Target, a DUF2188 domain-containing protein from Bradyrhizobium (possibly a single domain of it): MSEGEFSVIEFYDNGTHAYVARELDAKSAVELAKACIDTALVIGGVVNQIVITDGGGFTAFQWERGKGIVFTERS

Starting design, a minibinder of 88 residues: MESIVMPRKNAENLIRALEEMGSPEAETIVRIIRAQMREGPNVEIKFSREELEMLKRLHRQIQGYEEKYSTEELVEMVERRARRRRSQ

The site follows the target's helical residues from A26 to G44 and spreads onto neighboring strands and loops. In the starting model, the binder's fourth helix lies against target F6, A26, V30, I52 and A60. Its third helix meets target D38, V42 and I43, the loop between these helices reaches target K34, I37 and W63, and its first strand and first helix approach target G44. All structures and binding outcomes described here come from computation, and none has been measured.

## Mutant 1: positions 56 and 78

Changing the binder's K to G at position 56 and V to Y at position 78 is predicted to diminish binding. No reliable pose emerges. In the starting design, V78 sits among target F6, V30, I52 and A60, where a large ring with a polar hydroxyl may fit poorly. K56 only grazes the target, but glycine could destabilize the third helix, so either mutation may be responsible.

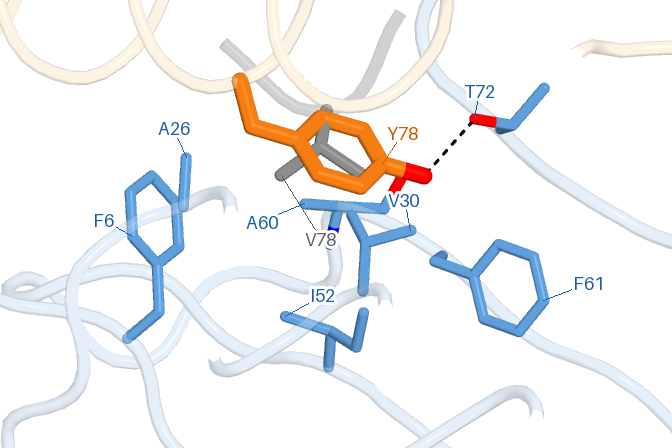
V to Y at binder position 78 near target F6, V30, I52 and A60, with the old side chain gray, the new one orange and the target's residues blue. Only one of the repeated predictions is pictured each time, with dashes for its possible hydrogen bonds; the text counts only contacts that most of the models share.

## Mutant 2: positions 10, 65, 71 and 78

This mutant combines N to W at position 10, Y to N at 65, T to Q at 71 and V to I at 78, and it comes out behind in the prediction. The model cannot place it with confidence. Hydrogen bonds from binder N10 to the target's G44 backbone and from binder T71 to target K34 are put at risk, and the ring that lay on target I37 and W63 is removed. The modest change at 78 cannot be judged in such company.

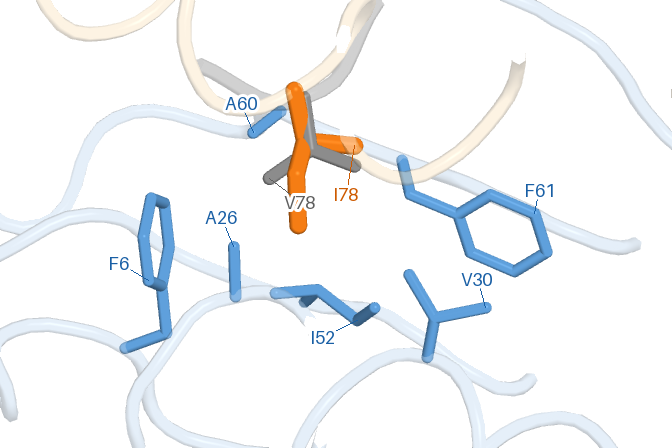
V to I at binder position 78, with target F6, V30, I52 and A60.

## Mutant 3: positions 7, 13 and 75

P to K at position 7, N to D at 13 and V to I at 75 are together expected to enhance affinity. Binder I75 covers target A26, K27 and V30 as valine did, and its extra carbon may fill that surface better. Binder K7 only brushes target D13, position 13 of the binder has no stable contact, and binder E67 loses its salt bridge to target K34. The contacts do not single out a cause. All three mutations enter the current lead.

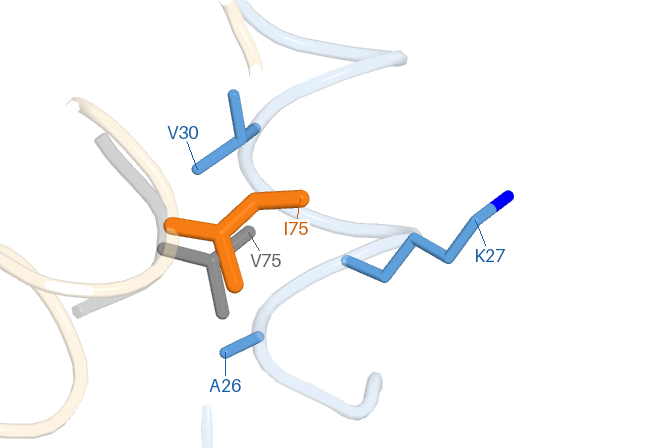
V to I at binder position 75, with target A26, K27 and V30.

## Mutant 4: positions 56 and 74

K to N at position 56 with L to E at 74 is expected to hurt badly. No dependable pose is found. In the current lead, L74 rests against target V30, K34 and F61. Glutamate would bring a charge into a largely nonpolar contact, which seems a likelier cause than losing the peripheral binder K56, although the two are not separated.

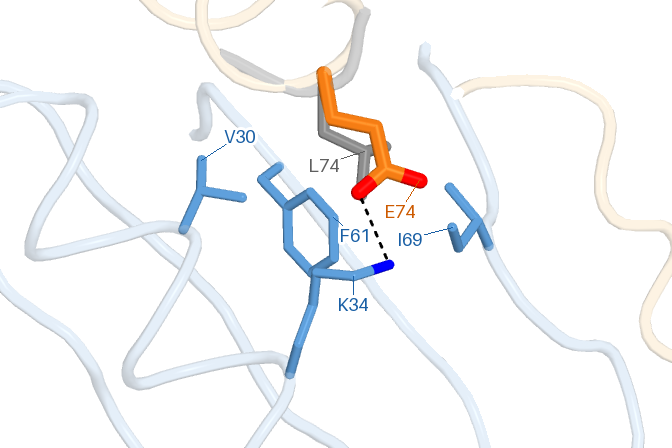
L to E at binder position 74, with target V30, K34, F61 and I69.

## Mutant 5: position 59

A single mutation, H to W at position 59, is predicted to boost binding. The histidine, on the third helix, touched target V42 and I43. Tryptophan keeps both, extends to target W63 and R65, and hydrogen bonds to the backbone of target I37. Its larger ring offers more packing surface while still carrying an NH donor, which probably suits this partly polar patch. Binder N10 also gains a hydrogen bond to target R65, while binder Q63 loses one to the target's G66 backbone. W59 is carried forward.

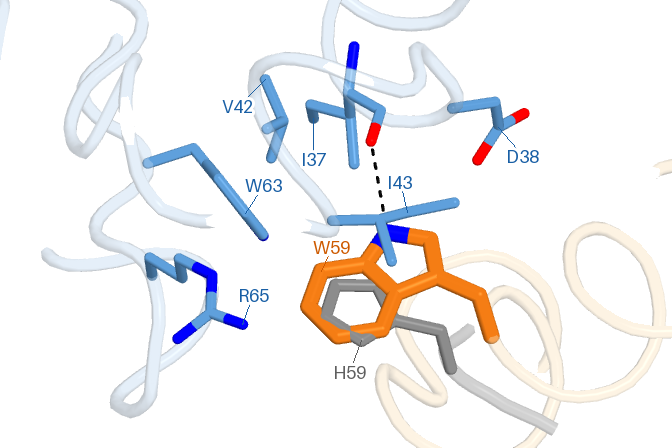
H to W at binder position 59, with target I37, V42, I43, W63 and R65.

## Mutant 6: positions 6, 10 and 65

With M to S at position 6, N to W at 10 and Y to H at 65, the binder falls far behind in the prediction. Its pose shifts. Serine gives up methionine's packing on target G44, and W10 lies against target G44 and R65 without asparagine's hydrogen bond. Binder H65 leaves target K34 and I37 for G68, retaining I69. Binder W59 also loses its bond to the target's I37 backbone, so the damage appears to spread beyond the mutated positions.

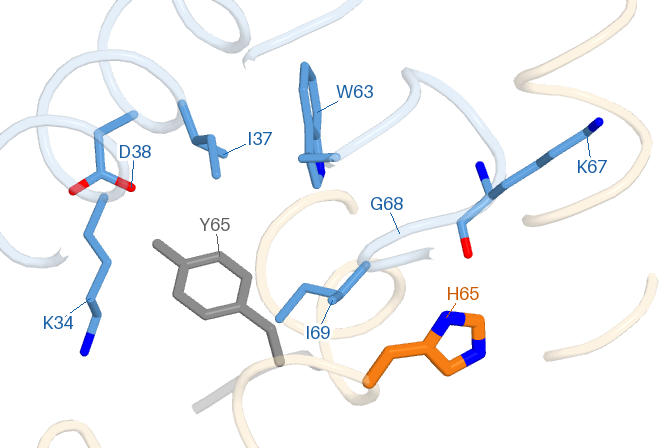
Y to H at binder position 65, with target K34, I37, G68 and I69.

## Mutant 7: position 75

Replacing I with L at position 75 is expected to reduce affinity. Leucine still touches target A26 and K27 but no longer V30. Farther along the helix, binder V78 loses target A60 and binder R85 its salt bridge to target D54, although binder Y65 gains a hydrogen bond to the target's K34 backbone. Valine and isoleucine both branch at the beta carbon and both reach V30, suggesting that shape matters here beyond hydrophobicity.

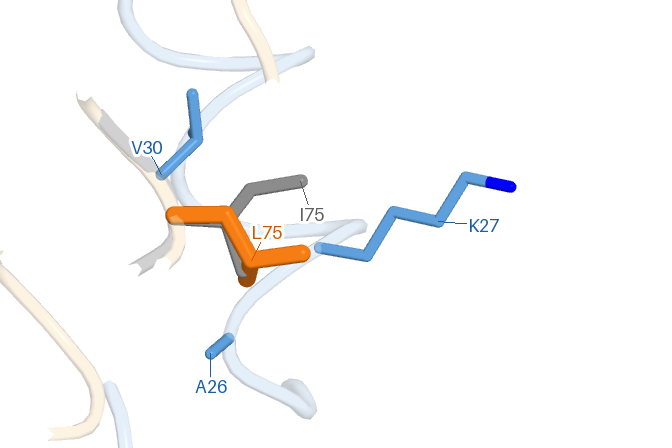
I to L at binder position 75, with target A26, K27 and V30.

## Mutant 8: position 65

Y to F at position 65 leaves predicted binding essentially unchanged. Phenylalanine keeps the loop's contacts with target K34, I37 and I69 and adds target F61 and W63. The hydroxyl therefore seems dispensable, yet the additional contacts bring no clear advantage. The current lead keeps tyrosine.

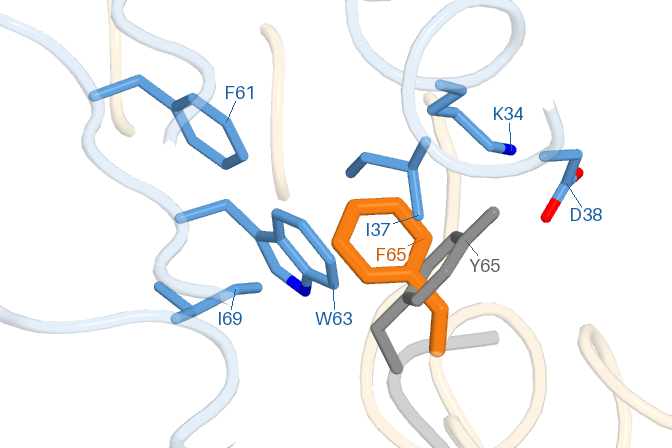
Y to F at binder position 65, with target K34, I37, F61, W63 and I69.

## Mutant 9: positions 5, 10 and 14

The combination of V to F at position 5, N to D at 10 and L to K at 14 is predicted to diminish binding sharply. Binder D10 loses the hydrogen bond and packing that asparagine made with target R65, and F5 only skims target I43. Binder K14 gains a hydrogen bond to the target's V42 backbone, but binder I4, M6 and L55 let go of target A40, G44 and I43, respectively. Two new charges and a bulky ring may unsettle this end of the binder.

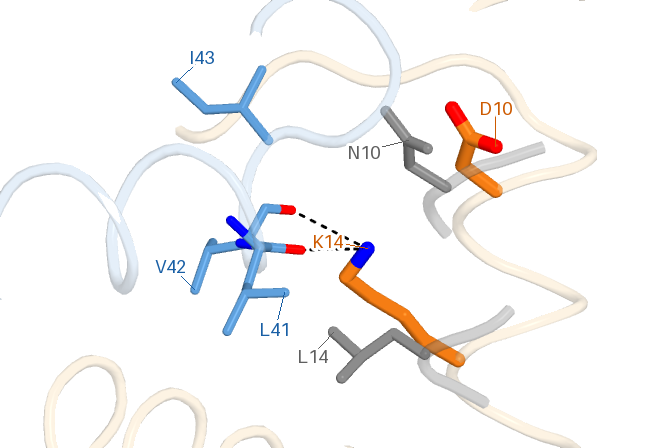
N to D at binder position 10 and L to K at 14, with target L41, V42 and I43 and the old binder laid onto the new pose.

## Mutant 10: positions 10, 54, 65 and 74

N to A at position 10, M to L at 54, Y to F at 65 and L to I at 74 are jointly predicted to boost binding greatly. Binder I74 touches target V30, F61 and I69, where leucine in the current lead reached only V30. Binder F65 lies on target K34, I37 and F61, while L54 makes no lasting contact. Binder A10 hydrogen bonds to target R65 through its backbone, and binder K7 gains a salt bridge to target D13 and a backbone hydrogen bond with target G44. Some packing by the third helix is lost.

Since F65 alone made no difference, the gain probably depends on the other mutations, perhaps through a closer approach at 10 and fuller packing at 74. All four join the current lead.

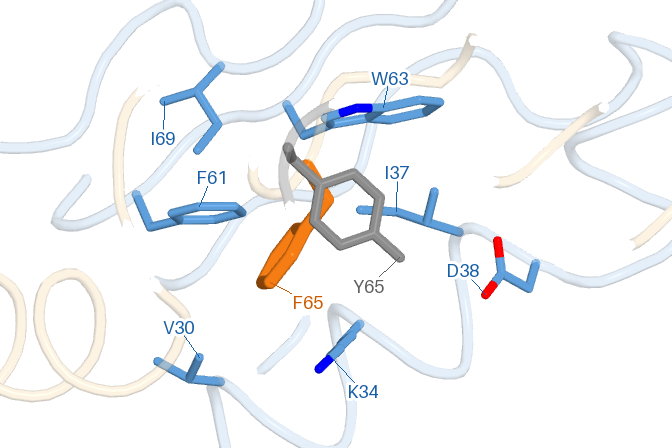
Y to F at binder position 65, with target K34, I37 and F61.

## Mutant 11: positions 63, 78 and 84

Q to M at position 63, V to W at 78 and R to W at 84 put the binder well behind in the prediction. Methionine cannot make glutamine's hydrogen bond to target D38, and binder W59 loses its own bond to that residue. Binder W78 retains valine's contacts and adds target F61, but may crowd the pocket, while W84 hardly reaches target S75. The loss of polar partners for D38 and the added bulk are both plausible causes.

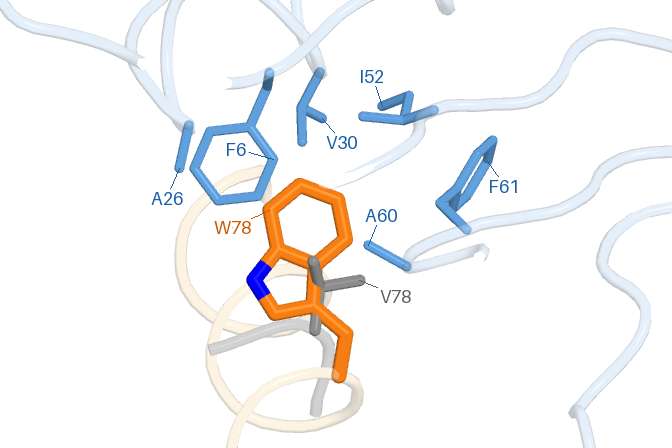
V to W at binder position 78, with target F6, A26, V30, I52, A60 and F61 and the old binder laid onto the new pose.

## Mutant 12: positions 5, 60, 65 and 86

Four mutations, V to A at position 5, R to S at 60, F to L at 65 and R to Y at 86, are expected to hurt. Removing the arginines breaks salt bridges to target D38 and E5. Binder L65 touches target K34 and I69 but misses I37 and F61, which the ring covered, while position 5 remains marginal. Binder A10 and W59 also lose hydrogen bonds to target R65 and D38. Both charge pairing and packing may contribute.

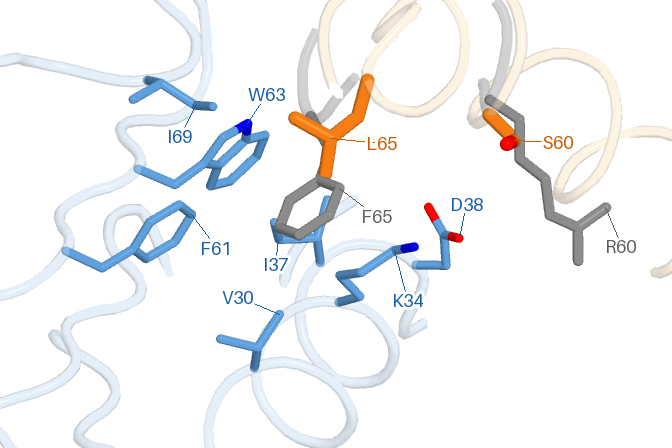
F to L at binder position 65 and R to S at 60, with target K34, I37, D38, F61 and I69.

## Mutant 13: position 84

R to D at position 84 makes no appreciable difference to predicted affinity. Arginine rests on S75, the target's terminal residue, whereas aspartate has no persistent partner. Tolerance of a charge reversal suggests that this contact contributes little, and the current lead retains arginine.

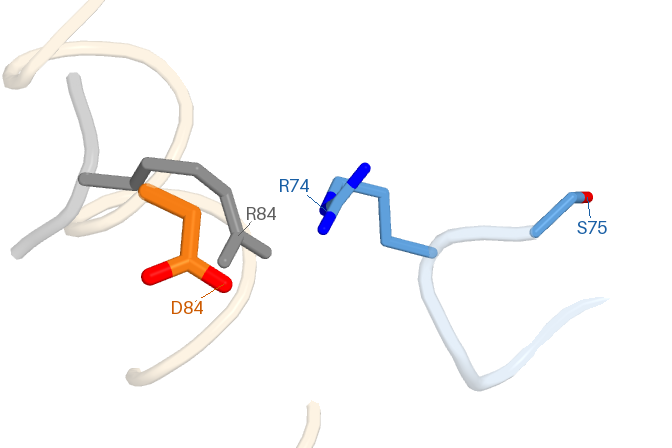
R to D at binder position 84, with target R74 and S75.

## Mutant 14: positions 10, 69 and 77

A to N at position 10, Y to E at 69 and M to T at 77 are expected to reduce affinity substantially. Restoring asparagine costs the backbone hydrogen bond to target R65. Binder K7 loses its backbone bond with target G44, and binder W59 its bond to target D38. This fits a preference for a small residue at 10, but does not establish it. Binder Y69 and M77 only graze target T72, yet might help support the binder's own loop and helix.

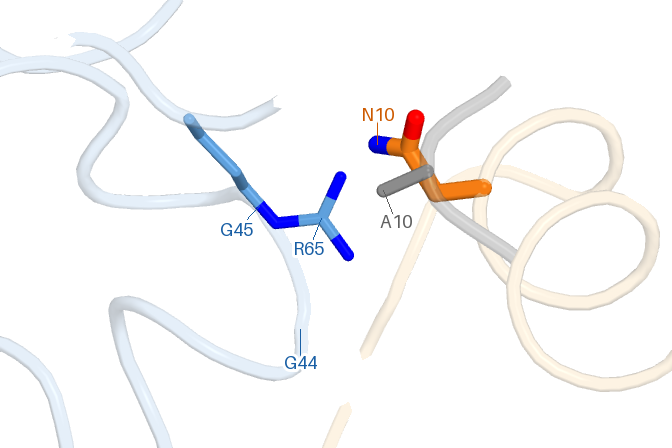
A to N at binder position 10, with target G44, G45 and R65.

## Mutant 15: position 84

With R to K at position 84, the prediction is level with the current lead. Lysine keeps the positive charge but loses the contact with target S75. As with aspartate, the position appears to matter little, and the mutation is not kept.

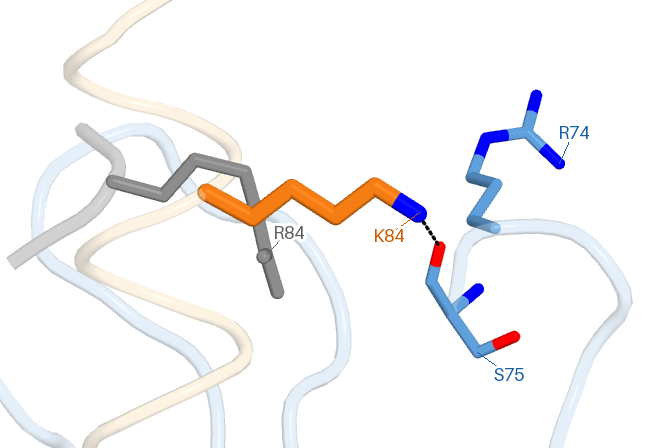
R to K at binder position 84, with target R74 and S75.

## Mutant 16: position 7

K to E at position 7 is expected neither to help nor to hurt. The salt bridge to target D13 gives way to two negative charges close together, but packing on target D13 and G45 persists, as does the backbone hydrogen bond with target G44. The main chain thus seems more important here than the charge. Lysine stays in the current lead.

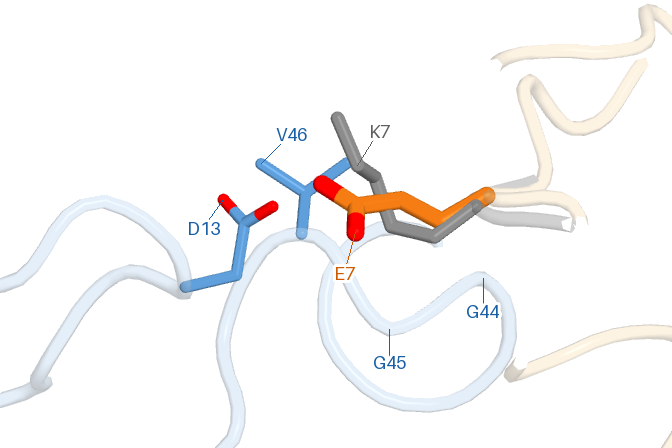
K to E at binder position 7, with target D13, G44, G45 and V46.

## Mutant 17: positions 7 and 78

K to A at position 7 with V to L at 78 comes out ahead in the prediction. Alanine sheds the side-chain contacts with target D13 and G45 but preserves the backbone bond with target G44. Binder L78 touches target F6, A26, I52 and A60, though no longer V30. Binder I4, I74 and E79 also lose some packing, so the contacts do not readily explain the gain. Leucine may fit the pocket better, and both new residues favor their surroundings in ways that remain untested separately. Both are kept.

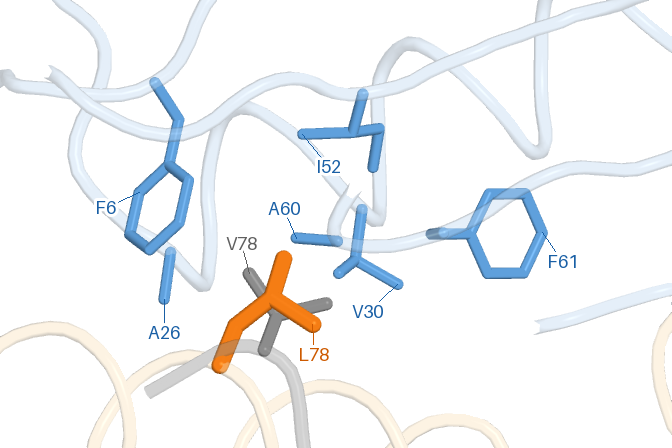
V to L at binder position 78, with target F6, A26, V30, I52 and A60.

## What the target wants from a binder

Mutant 17 is the best design overall, with a confidently modelled interface and predicted binding far stronger than that of the starting design. Its sequence is: MESIVMARKAAEDLIRALEEMGSPEAETIVRIIRAQMREGPNVEIKFSREELELLKRLWRQIQGFEEKYSTEEIIEMLERRARRRRSQ

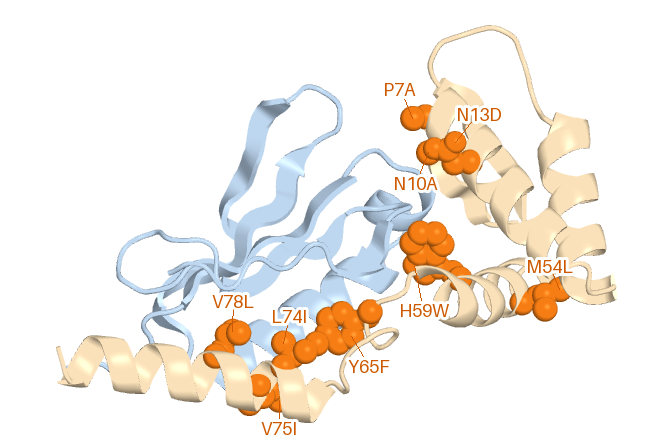
The whole final complex, with the target pale blue, the binder pale orange and the side chains that differ from the start as orange spheres.

The predictions favor medium-sized aliphatic residues on the binder's fourth helix: I74 against target V30 and F61, I75 against target A26, K27 and V30, and L78 among target F6, A26, I52 and A60. They also favor tryptophan at binder position 59, which combines packing with hydrogen bonds to target I37 and D38, and either phenylalanine or tyrosine at binder position 65. Single mutations support the choices at 59, 65 and 75, while the others rest on combinations.

Around this core, the favored designs keep binder R60 and Q63 as polar partners for target D38. Binder M6 packs on target G44, and alanines at 7 and 10 accommodate backbone hydrogen bonds to target G44 and R65. The charge at binder positions 7 and 84 appears to matter little.

The predictions disfavor leucine at binder position 75. Less certainly, because these mutations never come alone, they argue against a charge at 74, large aromatic rings at 78, bulky or acidic residues at 10, smaller residues at 65, and removing the polar partners of target D38.